Side-chain requirements for a minibinder against a Pseudomonas DUF2459 protein

The site on this DUF2459 domain-containing protein, from an unclassified Pseudomonas, mixes strands that offer backbone hydrogen bonds with nonpolar helical surfaces and scattered charges. A binder has to cover it without leaving polar groups buried and unpaired. The starting minibinder has 63 residues and meets the site with two strands and two helices. All structures and changes in binding described here are computed, and none is measured.

Target sequence: MFRVEFGWGDEDFYRAPQATLSPALRALFGSTATVLHAVKIDADPRRRFAASEVIEVRVTEDGYRRLLAFVAGTFTHSATGTLVVLGPGLYGESRFYQAEGRYSLFYTCNTWVAEALAASNCPMSPAAVITAGNLMSQLRRATGGGASCLATR

Starting binder sequence: MKKKKKEYKLEVRHDFSGSDGGSSSLILYKEAIEKFIKKVKKGEIDDDDKVYPLIRILFEEEK

The first mutant, A32R+L54G, is predicted to be damaging. Arginine in the binder's first helix rests on target Y64 as alanine does, but glycine in the second helix gives up leucine's packing against target A72. The lost side chain and glycine's low helix propensity are plausible causes.

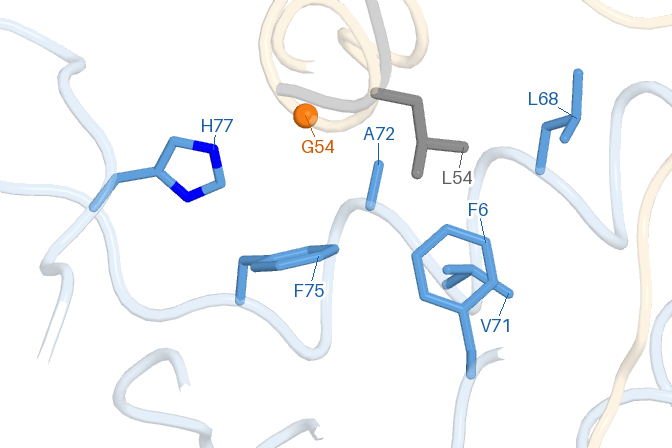
L54G is shown with the old side chain gray, the new residue orange, and target residues including A72 and H77 blue. Here and below, any dashes link polar atoms that lie close in one sampled model; the description keeps to bonds found in a majority of the models.

With L10F+E61F, predicted affinity rises, and this mutant becomes the running best. On the binder's first strand, F10 keeps leucine's contacts with target V57, V59 and L67 and reaches L117. In the second helix, F61 trades salt bridges to target K40 and R95 for a broad contact that includes F2, V4, A38 and V39. Both rings probably bury more nonpolar surface, though their contributions cannot be separated.

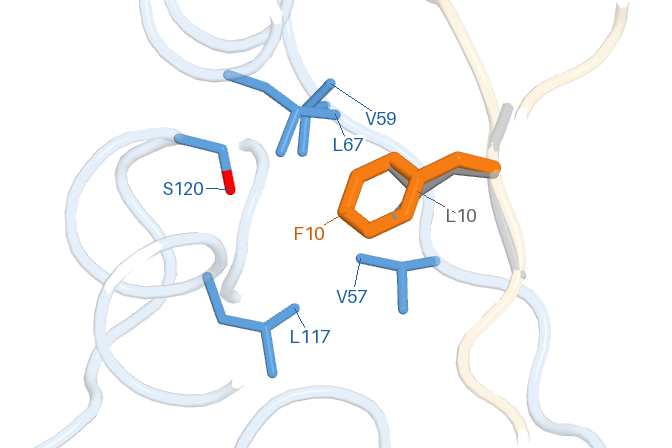
L10F is shown with target V57, V59, L67 and L117.

H14K+S25T is predicted to be tolerated, without gain, and is not kept. Lysine preserves histidine's backbone pairing with target E53 and its contact with A132 and M136. On the binder's second strand, threonine retains the hydrogen bond to target E5 and also touches F6 and G7.

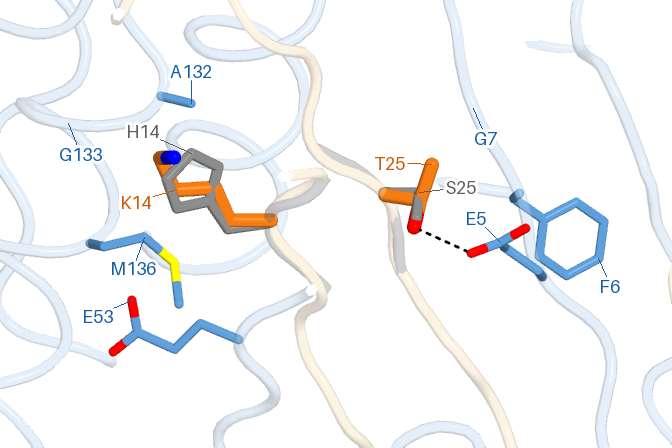
H14K+S25T is shown with target E5, E53, A132 and M136.

D20S+S25T leaves predicted affinity about level. Binder position 20 lies in a loop with no lasting target contact in either form, and threonine again supplies the hydrogen bond that serine makes to target E5.

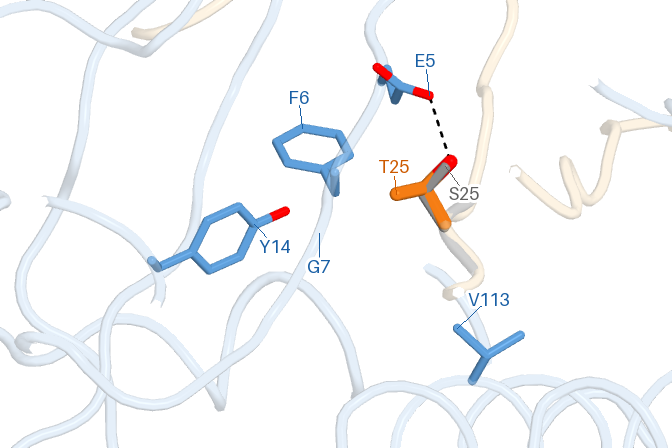
S25T is shown with target E5, F6 and G7.

The I45V+E60M mutant is about as likely to bind as the running best, by the model. The shorter loop residue still meets target E61. Methionine replaces a salt bridge to target R95 with packing against it, suggesting that this charge pair is dispensable.

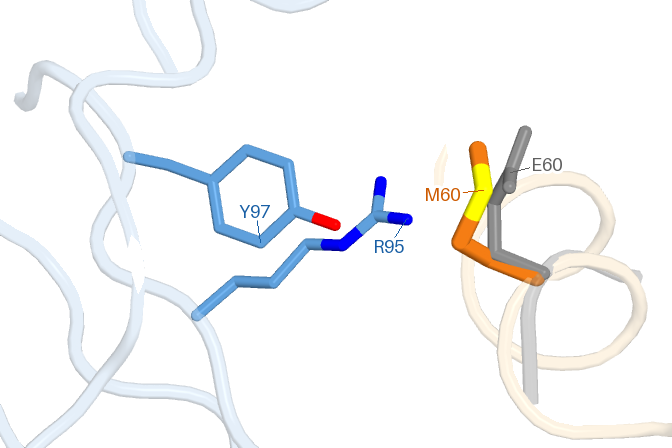
E60M is shown with target R95 and Y97.

For I27V+L28F+A32D, the prediction is essentially unchanged. On the second strand, phenylalanine extends leucine's contact with target F6 to Y64, L67, L68 and V71. However, valine loses target I41 and P45, and aspartate only grazes target Y64, so gains and losses may cancel.

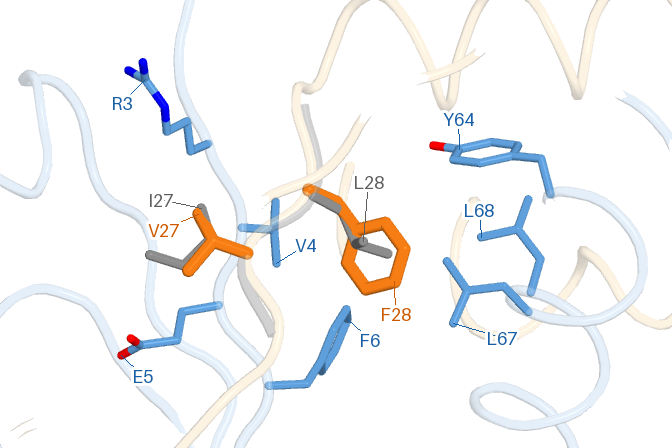
L28F and I27V are shown with target R3, E5, F6, Y64 and L68.

H14S+E60Q is also neutral in the model. Serine keeps the backbone bond to target E53 but leaves A132, which binder F16 now contacts. Glutamine exchanges the salt bridge for hydrogen bonds to target R95 and Y97, apparently an adequate substitute.

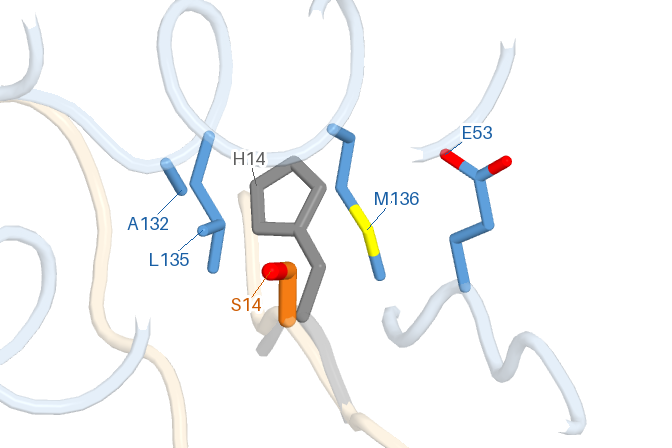
H14S is shown with target E53, A132 and M136.

With E7R+S25P+L58Y, predicted affinity falls. Arginine turns a salt bridge with target R58 into a close approach of positive charges. Proline removes the hydrogen bond to target E5 and generally fits strands poorly. Either could outweigh tyrosine's wider contact, which spreads from target F2 to R3 and V4.

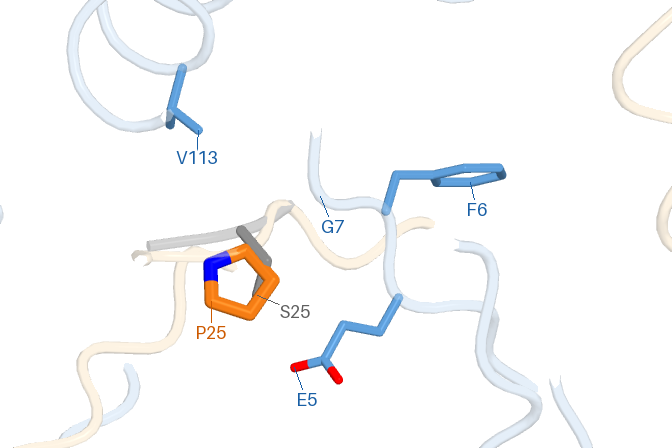
S25P is shown with target E5, F6 and G7.

H14R+D15V makes little difference to modelled binding. Arginine maintains the contacts with target E53, A132 and M136, despite approaching the like charge of R140. Binder position 15 stays at the fringe, near target S52.

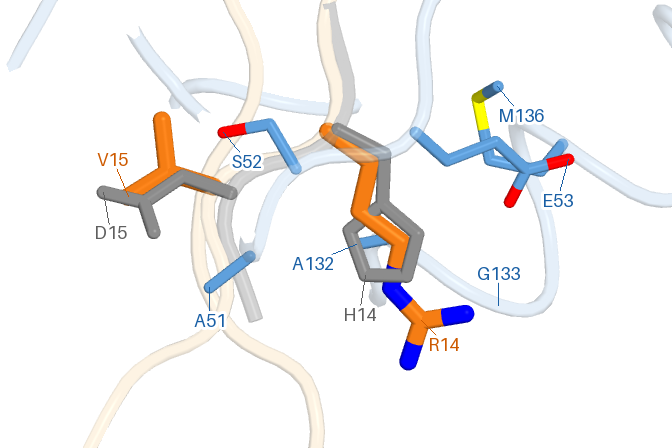
H14R+D15V is shown with target S52, E53, A132 and M136.

The F10L+H14F+F61E mutant is less likely to bind, by the model. Leucine no longer reaches target L117, and glutamate finds no stable partner after the ring is removed. Binder F14 adds contacts with target I55, L135 and L139, but these seem insufficient to repay the two reversions.

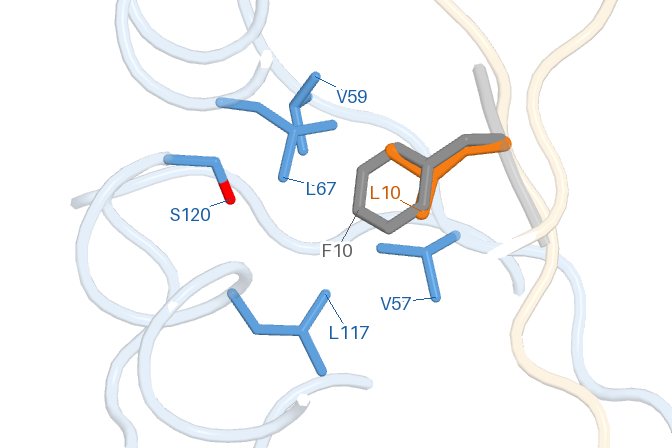
F10L is shown with target V57, V59, L67 and L117.

E11S+E31A+E62K is predicted to be tolerated. Serine on the first strand forfeits salt bridges to target R3 and R46, alanine still touches target M1, and lysine largely withdraws from target F2. A new hydrogen bond from binder Y29 to target E56 may compensate, or the bridges may be worth little in competition with water.

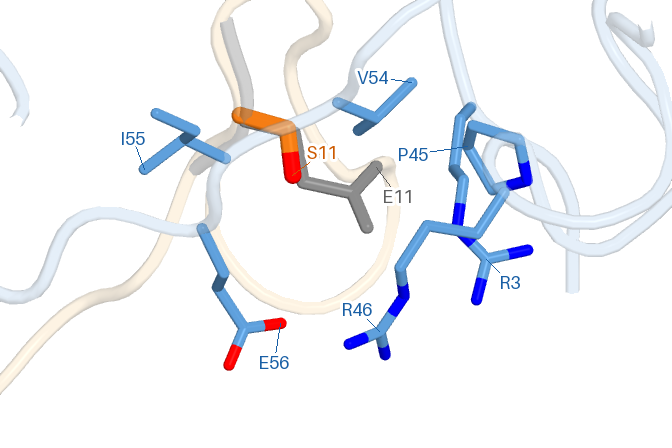
E11S is shown with target R3, R46, V54 and E56.

V12F+F61R lowers predicted affinity. The new ring on the first strand keeps valine's contacts and adds target I55, V57, L135 and M136. Arginine, however, abandons the patch around target F2, V4 and V39 and only brushes K40 and E93. That loss is a likely cause, although crowding by binder F12 is not excluded.

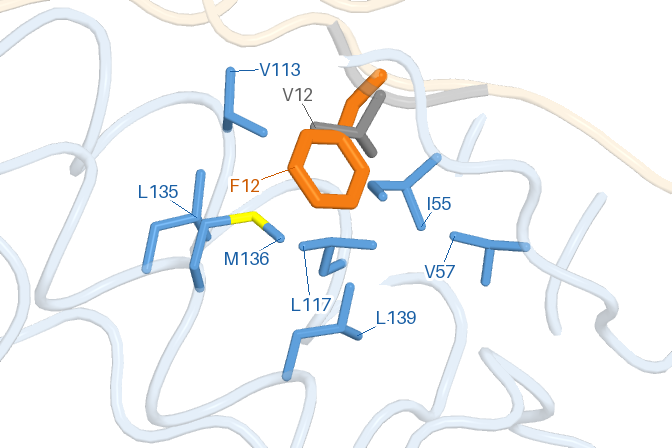
V12F is shown with target I55, V113, L117 and L139.

A32G+L54K is computed to be damaging. In the running best, binder L54 lies against target F6 and L68, whereas lysine leaves both and scarcely reaches A72. A charge probably suits this nonpolar surface badly. Glycine also weakens the contact with target Y64 and may loosen the first helix.

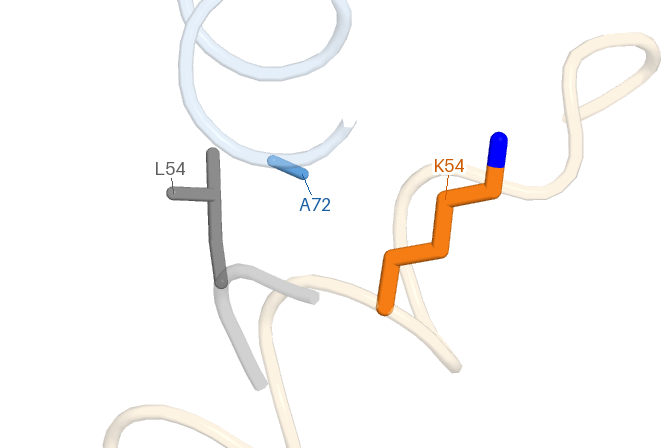
L54K is shown with target A72, the old binder being overlaid on the new pose.

With Y8F+I45A, predicted affinity holds steady. Phenylalanine loses the hydrogen bond to target E61 but keeps the packing against E61 and Y64 and the backbone pairing with V59. Alanine drops the loop's contact with target E61, so neither that contact nor the hydroxyl appears essential.

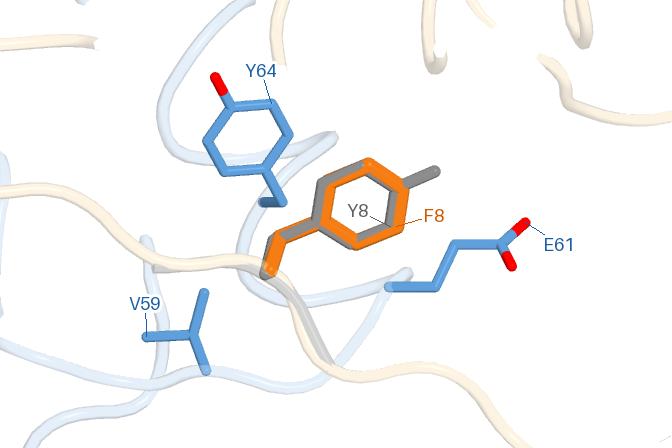
Y8F is shown with target V59, E61 and Y64.

L28F+I33L+K63Q is predicted to be advantageous, and these edits join L10F+E61F in the running best. Binder F28 reaches beyond target F6 to the helix bearing Y64, L67, L68 and V71. Binder L33 settles against target L68, which isoleucine only skims, while the terminal residue has no persistent contact before or after. Better filling of this hydrophobic surface is the likely explanation, but L28F also occurs in a neutral mutant and cannot take sole credit.

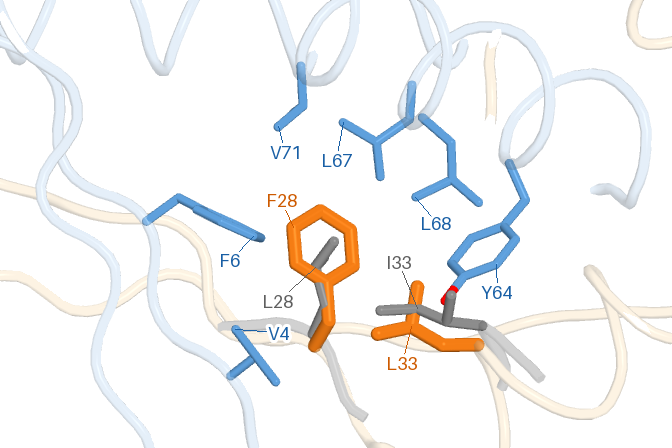
L28F and I33L are shown with target F6, Y64, L67, L68 and V71.

F28Y+K30R makes the binder less likely to bind, by the model. Tyrosine touches the same residues as phenylalanine, but its hydroxyl may be costly to bury among them. In the first helix, arginine keeps the backbone bond to target F2 and loses lysine's contact with target M1, another possible cost.

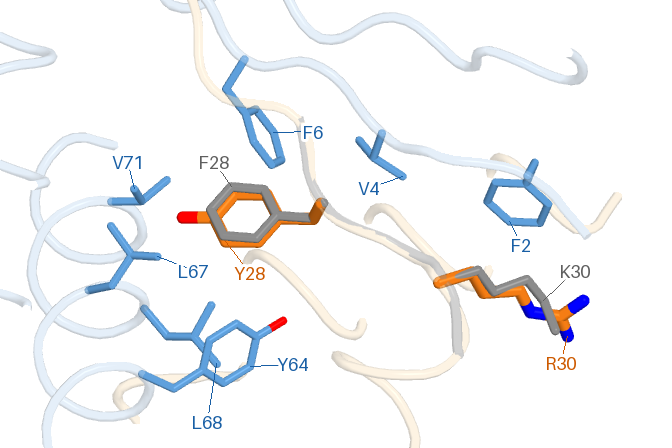
F28Y+K30R is shown with target F2, F6, Y64 and L68.

For E11N+A32F+L54T, predicted affinity falls. Asparagine gives up the salt bridges to target R3 and R46, and phenylalanine, like alanine, hardly engages target Y64. Threonine leaves target F6 and L68 for A72, L83 and a hydrogen bond to H77. Since an earlier mutant tolerates losing those bridges, removal of the leucine is the stronger suspect.

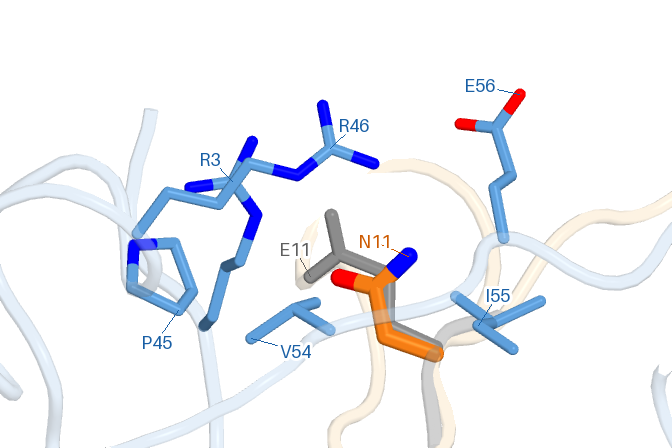
E11N is shown with target R3, R46 and V54.

E11R+F16L+K39N is predicted to be severely damaging. Arginine gains a salt bridge to target E56 but loses those to R3 and R46 and brings positive charge beside R3. Leucine preserves the loop's contacts with target A51 and S52, while asparagine reduces a salt bridge with target E61 to a hydrogen bond. Repulsion may cost more than simply removing a charge, though the other edits could contribute.

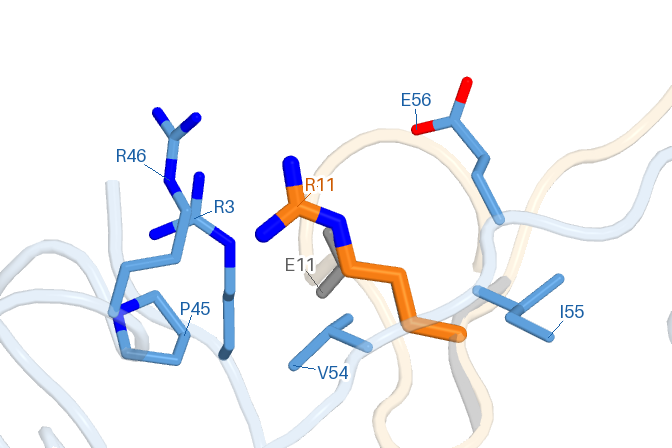
E11R is shown with target R3, R46 and E56.

The best design overall carries L10F+L28F+I33L+E61F+K63Q. By the model it is far more likely to bind than the starting design, and its interface is predicted with confidence.

Final binder sequence: MKKKKKEYKFEVRHDFSGSDGGSSSLIFYKEALEKFIKKVKKGEIDDDDKVYPLIRILFEFEQ

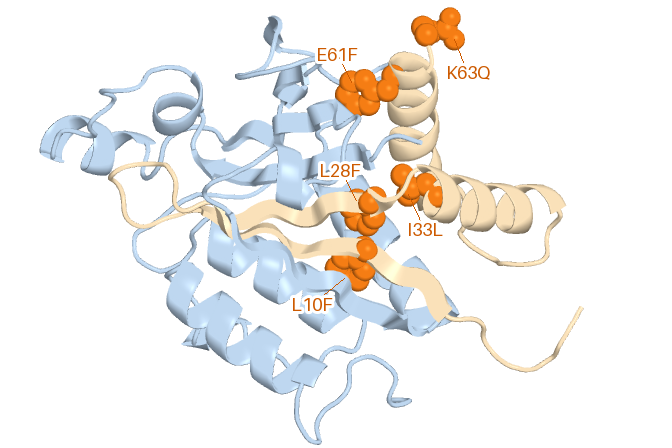
The final complex is shown with the target pale blue, the binder pale orange, and side chains that differ from the start as orange spheres.

The predictions favor a binder that pairs its strands with the target's and fills the adjoining nonpolar surfaces. Binder positions 8, 10, 12 and 14 bond through the backbone to target V59, V57, I55 and E53, and positions 26 and 28 to target F6 and V4. On this framework, the favored side chains are phenylalanine at 10, 28 and 61 and leucine at 33 and 54, each inferred from combined edits. Binder positions 14 and 60 accept varied side chains, and 25 accepts serine or threonine.

With the same caution, the predictions argue against charge at binder position 61, small or polar residues at 54, a ring hydroxyl at 28 and proline at 25. They also disfavor arginine at binder positions 7 and 11, where it faces the target's own arginines.